Interviewer: The starting design is a 94-residue minibinder against a DUF4326 domain-containing protein from Pedobacter sp. BS3.

The target sequence: MLPAAIPVRVQRKRVKGWKIPENTVYVGRGSRWGNPFRVIQYSDKKWAIKTDGSDKCSEILTKHCHAVYDTKQEAVIDAIKCYGFWLLPYSHKEGSMMDFYQSMVVMDDALLSLKGKHLACWCGLDEQCHADLLLKLVNG

The starting binder: GEEELKEIAEEIKKAVKEAKGDEEELEKALEEIFEELFRKGLGKVMIEVVKELEKESAEIRGRIPVLDRVFKRVYYRRRSRRIKRILEGEDEEQ

Modelled complex:
Amino acid sequence: MLPAAIPVRVQRKRVKGWKIPENTVYVGRGSRWGNPFRVIQYSDKKWAIKTDGSDKCSEILTKHCHAVYDTKQEAVIDAIKCYGFWLLPYSHKEGSMMDFYQSMVVMDDALLSLKGKHLACWCGLDEQCHADLLLKLVNG
Amino acid sequence: GEEELKEIAEEIKKAVKEAKGDEEELEKALEEIFEELFRKGLGKVMIEVVKELEKESAEIRGRIPVLDRVFKRVYYRRRSRRIKRILEGEDEEQ
Repeated sequence: MLPAAIPVRVQRKRVKGWKIPENTVYVGRGSRWGNPFRVIQYSDKKWAIKTDGSDKCSEILTKHCHAVYDTKQEAVIDAIKCYGFWLLPYSHKEGSMMDFYQSMVVMDDALLSLKGKHLACWCGLDEQCHADLLLKLVNG
Repeated sequence: GEEELKEIAEEIKKAVKEAKGDEEELEKALEEIFEELFRKGLGKVMIEVVKELEKESAEIRGRIPVLDRVFKRVYYRRRSRRIKRILEGEDEEQ
């Protein structure tokens, strides 16, 4: 038998009758794969990245992102970069290394579960999206 | 598999004994072992490897913190490089 079709990004659409395709996983907001680094309009002509306030997200944001952006596109690019680091196991200073190994396995197995599957989110196919990072990370 | 677990555990024990207390030599040997481990997709075997090493002599057990530190360092380095390459390669000019 021929191999399965190459996994691609799918845009979830708000139209009557739209259903998620076969062999497709939703990775947008509300799923475990949603990007916790949200781009918001901070003020007139300024953008920022907002998180859930967790220690993990706060540390990543502080280390890799700017406080304010002059364009939405710059903020989106950095939100996706931060998402990439968010996919790494988080290690508290006082956490056990067995917890780290187990967290790593859980995350790596979860990522592996996406291999060979299309990934759906609300983002338009002409927009940069964390799903593109996931596709390449697990398939590529 | 169990064969890979045994091979990795033996490599680590050998590296600990050959370093003779020289932590820098141990770290270099461990980095090579873990780079190969990740290249083969065998990172998850370390859960069982560490459990087996905890049953060993005080010499071996006393080096588990070094092993853990180096393992984490290699893991983060490899994943970060891959993510960076994906993000930069996606933006390359055609």

How does it sit?

Designer: All structures and outcomes here are computed, not measured. The binder's helix 3 and early helix 4 cover a largely hydrophobic target patch, from Met97 to Val105. Helix 4 continues past the target's Leu88 toward Lys81 and Leu137.

Interviewer: Binder Arg79, in helix 4, touches target Leu88 and forms a salt bridge with Asp108. Does R79K gain or lose affinity?

Designer: Neither; predicted affinity is about the same. Lysine keeps the Leu88 contact without the bridge, suggesting that the bridge adds little here. Arginine stays.

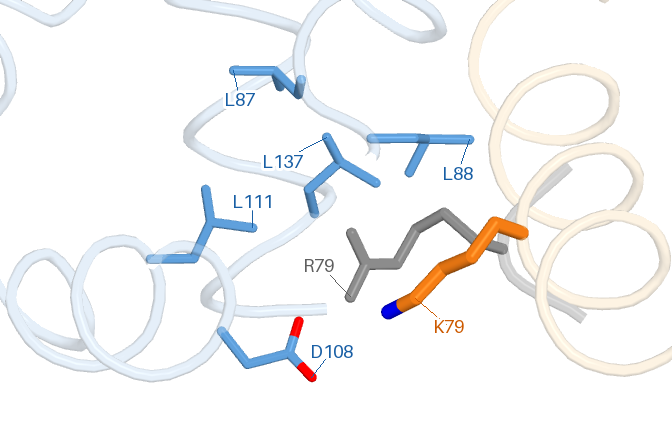
R79K near target Leu88 and Asp108, with the old side chain gray, the new one orange and target residues blue. The close-ups each come from a single predicted structure, whose polar contacts are dashed; the text goes by what most predictions agree on, which may be fewer bonds.

Interviewer: Next door, binder Ser80 grazes target Phe85. Does S80D tighten or loosen the complex?

Designer: Neither, in the model, so it isn't kept. Aspartate makes fuller contact with Phe85, but a charged group probably gains little against that ring.

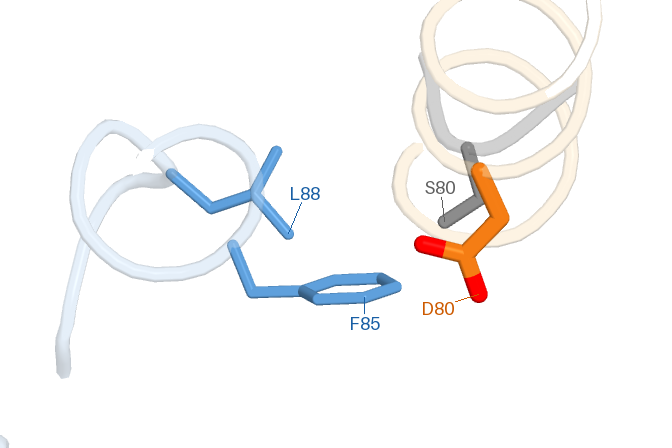
S80D beside target Phe85 and Leu88.

Interviewer: In binder helix 4, Asp68 touches target Met97 and hydrogen-bonds to Tyr101, while Ile83 rests on target Gly84. With D68V and I83S, is binding tightened or loosened?

Designer: Greatly loosened, by the look of the prediction, with no reliable placement of the binder. Valine's side chain cannot hydrogen-bond and serine offers less hydrophobic surface, so either could be responsible.

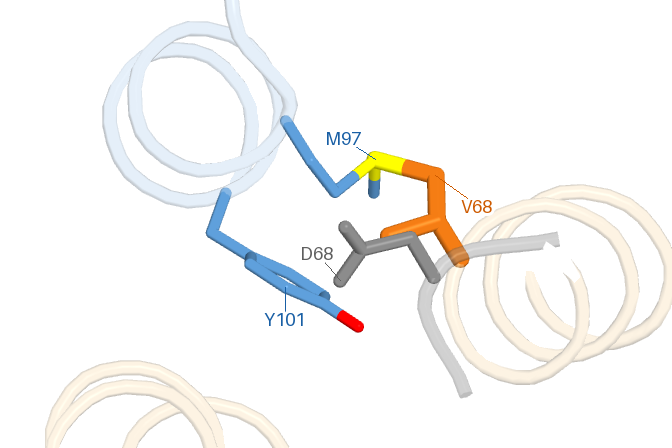
D68V with target Met97 and Tyr101.

Interviewer: Gly1, at the binder's loop tip, has no lasting target contact. Weaker or stronger with G1S?

Designer: Neither, as predicted binding goes, so glycine stays. Serine finds no partner either. Binder Glu90 loses its salt bridge to target Lys136, apparently at little cost.

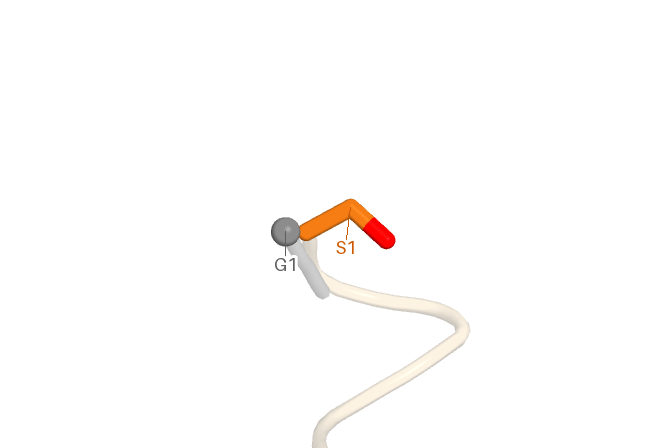
G1S, with the old binder laid onto the new pose and no target residue close enough to draw.

Interviewer: Binder Arg82, in helix 4, hydrogen-bonds to the backbone of target Lys136 and leans on Leu137. Is R82W favorable?

Designer: No, it is predicted to be unfavorable. Tryptophan still meets Leu137 but loses the hydrogen bond, which extra bulk seemingly cannot replace.

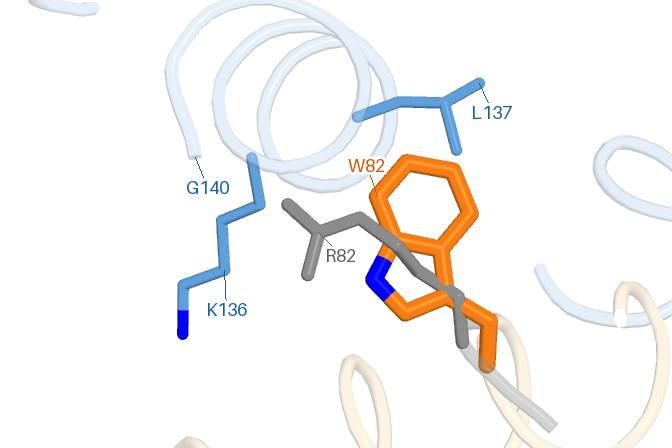
R82W near target Lys136, Leu137 and Gly140.

Interviewer: Binder Met46, in helix 3, lies against target Tyr101. Does M46P raise, lower or preserve binding?

Designer: It lowers predicted binding. Proline still touches Tyr101, but binder Val50 no longer does. Proline lacks a backbone amide hydrogen and may distort the helix.

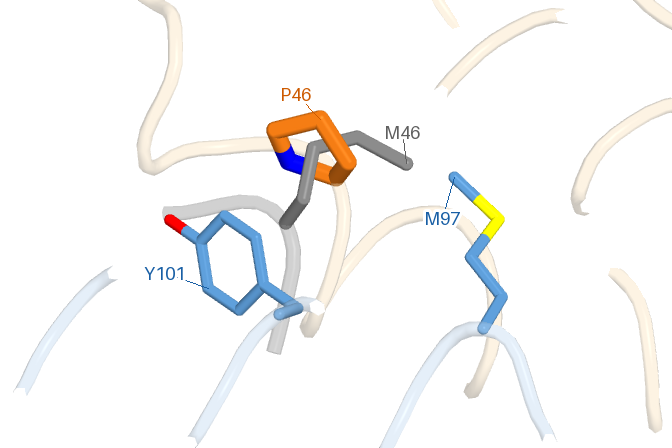
M46P with target Met97 and Tyr101.

Interviewer: Back at binder Arg82 and its bond to the target backbone, does R82Y gain or lose affinity?

Designer: It loses predicted affinity. Like tryptophan, tyrosine touches target Leu137 without bonding to Lys136, again suggesting that arginine's long, flexible donor suits this spot.

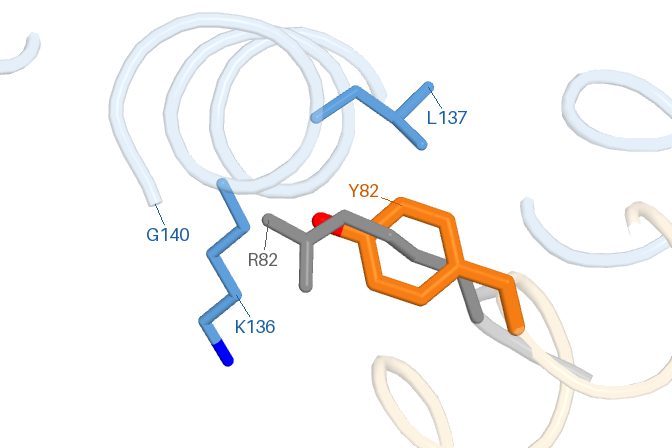
R82Y near target Lys136, Leu137 and Gly140.

Interviewer: In binder helix 3, Lys44 touches target Val105, and Ile47 touches target Tyr101, Gln102 and Val105. Do K44R and I47L together tighten or loosen the complex?

Designer: They tighten the modelled complex, giving the best design so far. Arg44 keeps Val105 and adds a salt bridge to target Asp109, while Leu47 lies against target Met98 and Tyr101. The charge pair or the repacking could explain it, and both mutations carry forward.

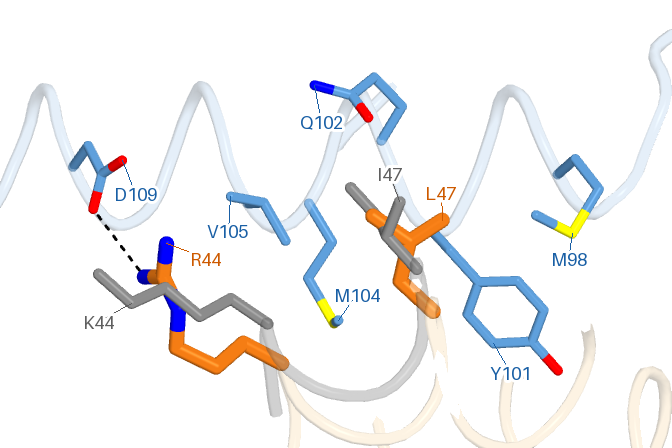
K44R and I47L with target Met98, Tyr101, Val105 and Asp109.

Interviewer: On that design, binder Asp68 touches target Met97 and hydrogen-bonds to Tyr101. Is binding tightened or loosened with D68Q?

Designer: Loosened, going by the model. Glutamine keeps Met97 but loses Tyr101 altogether. The short carboxylate is probably better placed to accept the tyrosine's hydrogen bond.

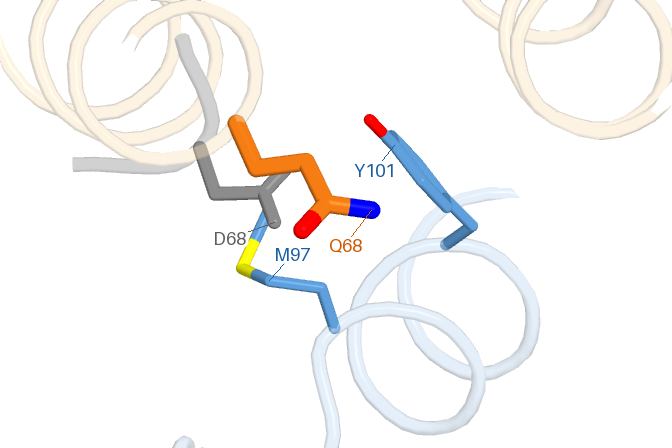
D68Q with target Met97 and Tyr101.

Interviewer: Binder Arg79 now touches target Leu88 without bridging to Asp108. Weaker or stronger with R79K in this setting?

Designer: Stronger, in the prediction, and it is kept. Lysine holds on to Leu88. Elsewhere, binder Ile64 reaches target Met97, and binder Asp68 packs less against target Tyr101. These shifts don't clearly explain the gain, though this time there is no bridge to lose.

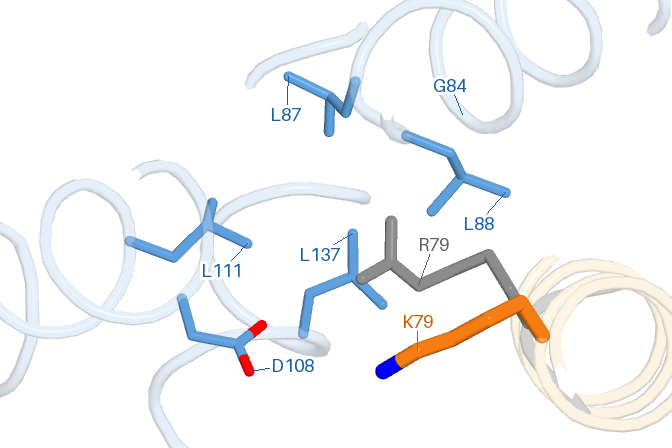
R79K among target Gly84, Leu88 and Asp108.

Interviewer: Binder Leu87, late in helix 4, touches target Ile80 and Lys81. Is L87V a favorable mutation?

Designer: Yes, it is computed to be favorable and joins the best design so far. Valine also reaches target Ile77 and Leu133. Binder Glu88 forms a salt bridge with target Lys81, despite nearing the like-charged Asp78, and binder Ile83 meets target Leu88. A smaller side chain may let the helix settle closer.

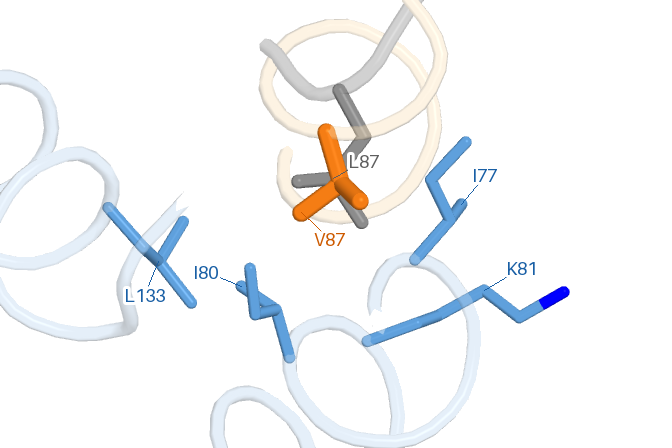
L87V among target Ile77, Ile80, Lys81 and Leu133.

Interviewer: Binder Arg44 touches target Val105 and pairs with Asp109, while binder Lys79 touches target Leu88. Do R44K and K79I raise, lower or preserve binding?

Designer: They lower predicted binding sharply. Lys44 keeps the salt bridge but loses Val105. Ile79 still touches Leu88, though binder Ile83 no longer does. Lost packing may contribute, but neither mutation can be singled out.

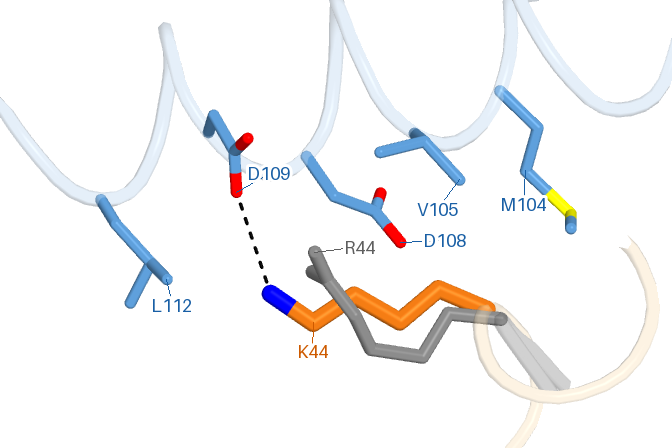
R44K near target Val105 and Asp109.

Interviewer: Binder Ser80 now rests against target Phe85. Does S80W gain or lose affinity?

Designer: Neither; modelled affinity is roughly conserved, and serine stays. Tryptophan touches the same ring, while binder Ile83 loses target Lys81. With aspartate also neutral, this position seems tolerant.

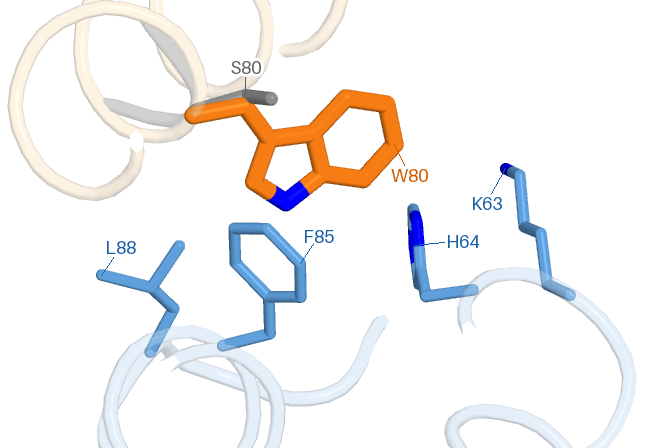
S80W with target Lys63, His64, Phe85 and Leu88.

Interviewer: Binder Met46 still lies on target Tyr101. Does M46E tighten or loosen the complex?

Designer: It loosens the modelled complex. Glutamate keeps Tyr101, but binder Val50, Ile64 and Ile83 lose target Met98, Met97 and Leu88, respectively. A charge probably suits this hydrophobic patch less well than methionine.

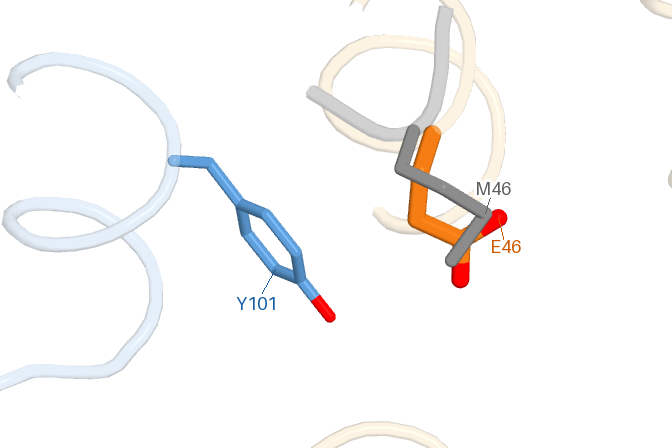
M46E beside target Tyr101.

Interviewer: Binder Leu47 now touches target Met98, Tyr101, Gln102 and Val105. Binder Tyr75, in helix 4, touches target Pro89, Phe100 and Met104. With L47F and Y75L, is binding tightened or loosened?

Designer: Loosened, the prediction suggests. Phe47 loses Val105, while Leu75 keeps all three partners. The new ring may fit poorly, or leucine may cover less surface; this design can't separate the two.

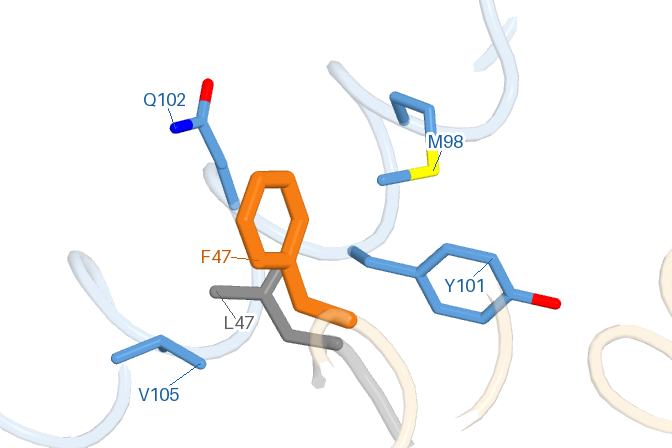
L47F with target Met98, Tyr101, Gln102 and Val105.

Interviewer: Binder Val87 touches target Ile77, Ile80, Lys81 and Leu133. Weaker or stronger with V87A?

Designer: Stronger, in the model, and it is kept. Alanine retains only Ile80 and Lys81 of those, but its backbone hydrogen-bonds to target Gln128. Binder Glu88 no longer sits close to target Asp78, and binder Asp68 again packs against target Tyr101. Less bulk may allow a better backbone position.

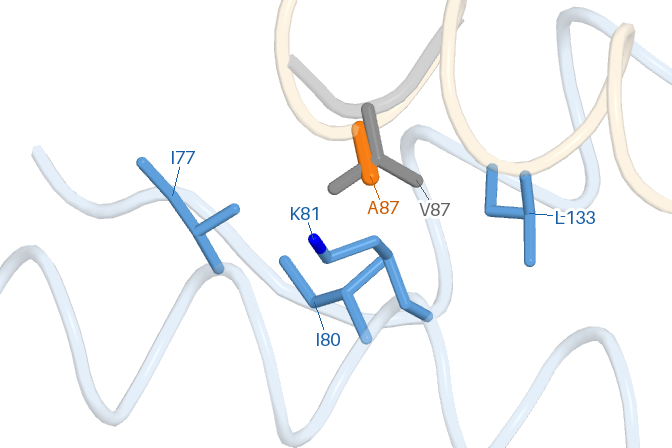
V87A among target Ile77, Ile80, Lys81 and Leu133.

Interviewer: Which design is best overall?

Designer: The one carrying K44R, I47L, R79K and L87A, the last reached through valine. It is predicted to bind far better than the start, with a confidently modelled interface.

Its sequence: GEEELKEIAEEIKKAVKEAKGDEEELEKALEEIFEELFRKGLGRVMLEVVKELEKESAEIRGRIPVLDRVFKRVYYRRKSRRIKRIAEGEDEEQ

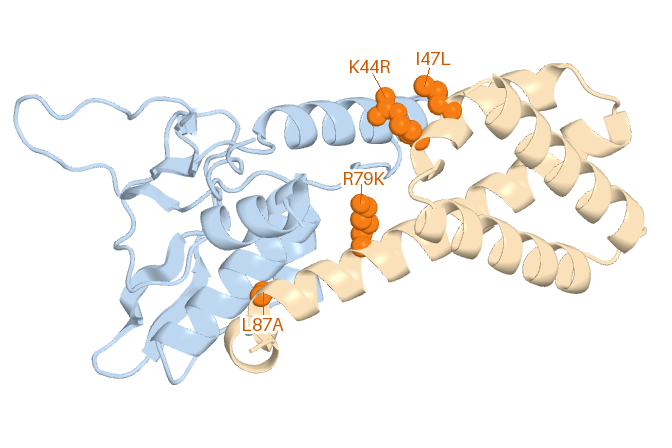
The final complex, with the target pale blue, the binder pale orange and side chains that differ from the start as orange spheres.

Interviewer: What does this target want from a binder?

Designer: The predictions favor hydrophobic cover for the target's Met97 to Val105 patch, supplied by binder Met46, Leu47, Val50, Phe71 and Tyr75. Binder Tyr76, Ile83 and Ile86 extend the packing along helix 4, though of all these only Met46 is varied alone.

They also favor well-placed polar groups: binder Asp68 for target Tyr101, and binder Arg82 for the target backbone at Lys136. Binder Arg44, facing target Asp109, is favored together with Leu47, and Lys79 helps once that pair is present. Binder position 87 does best small, while position 80 accepts quite different side chains.

They argue against proline or glutamate at binder position 46, glutamine at 68 and aromatic rings at 82. The pairs to avoid are D68V with I83S, R44K with K79I, and L47F with Y75L.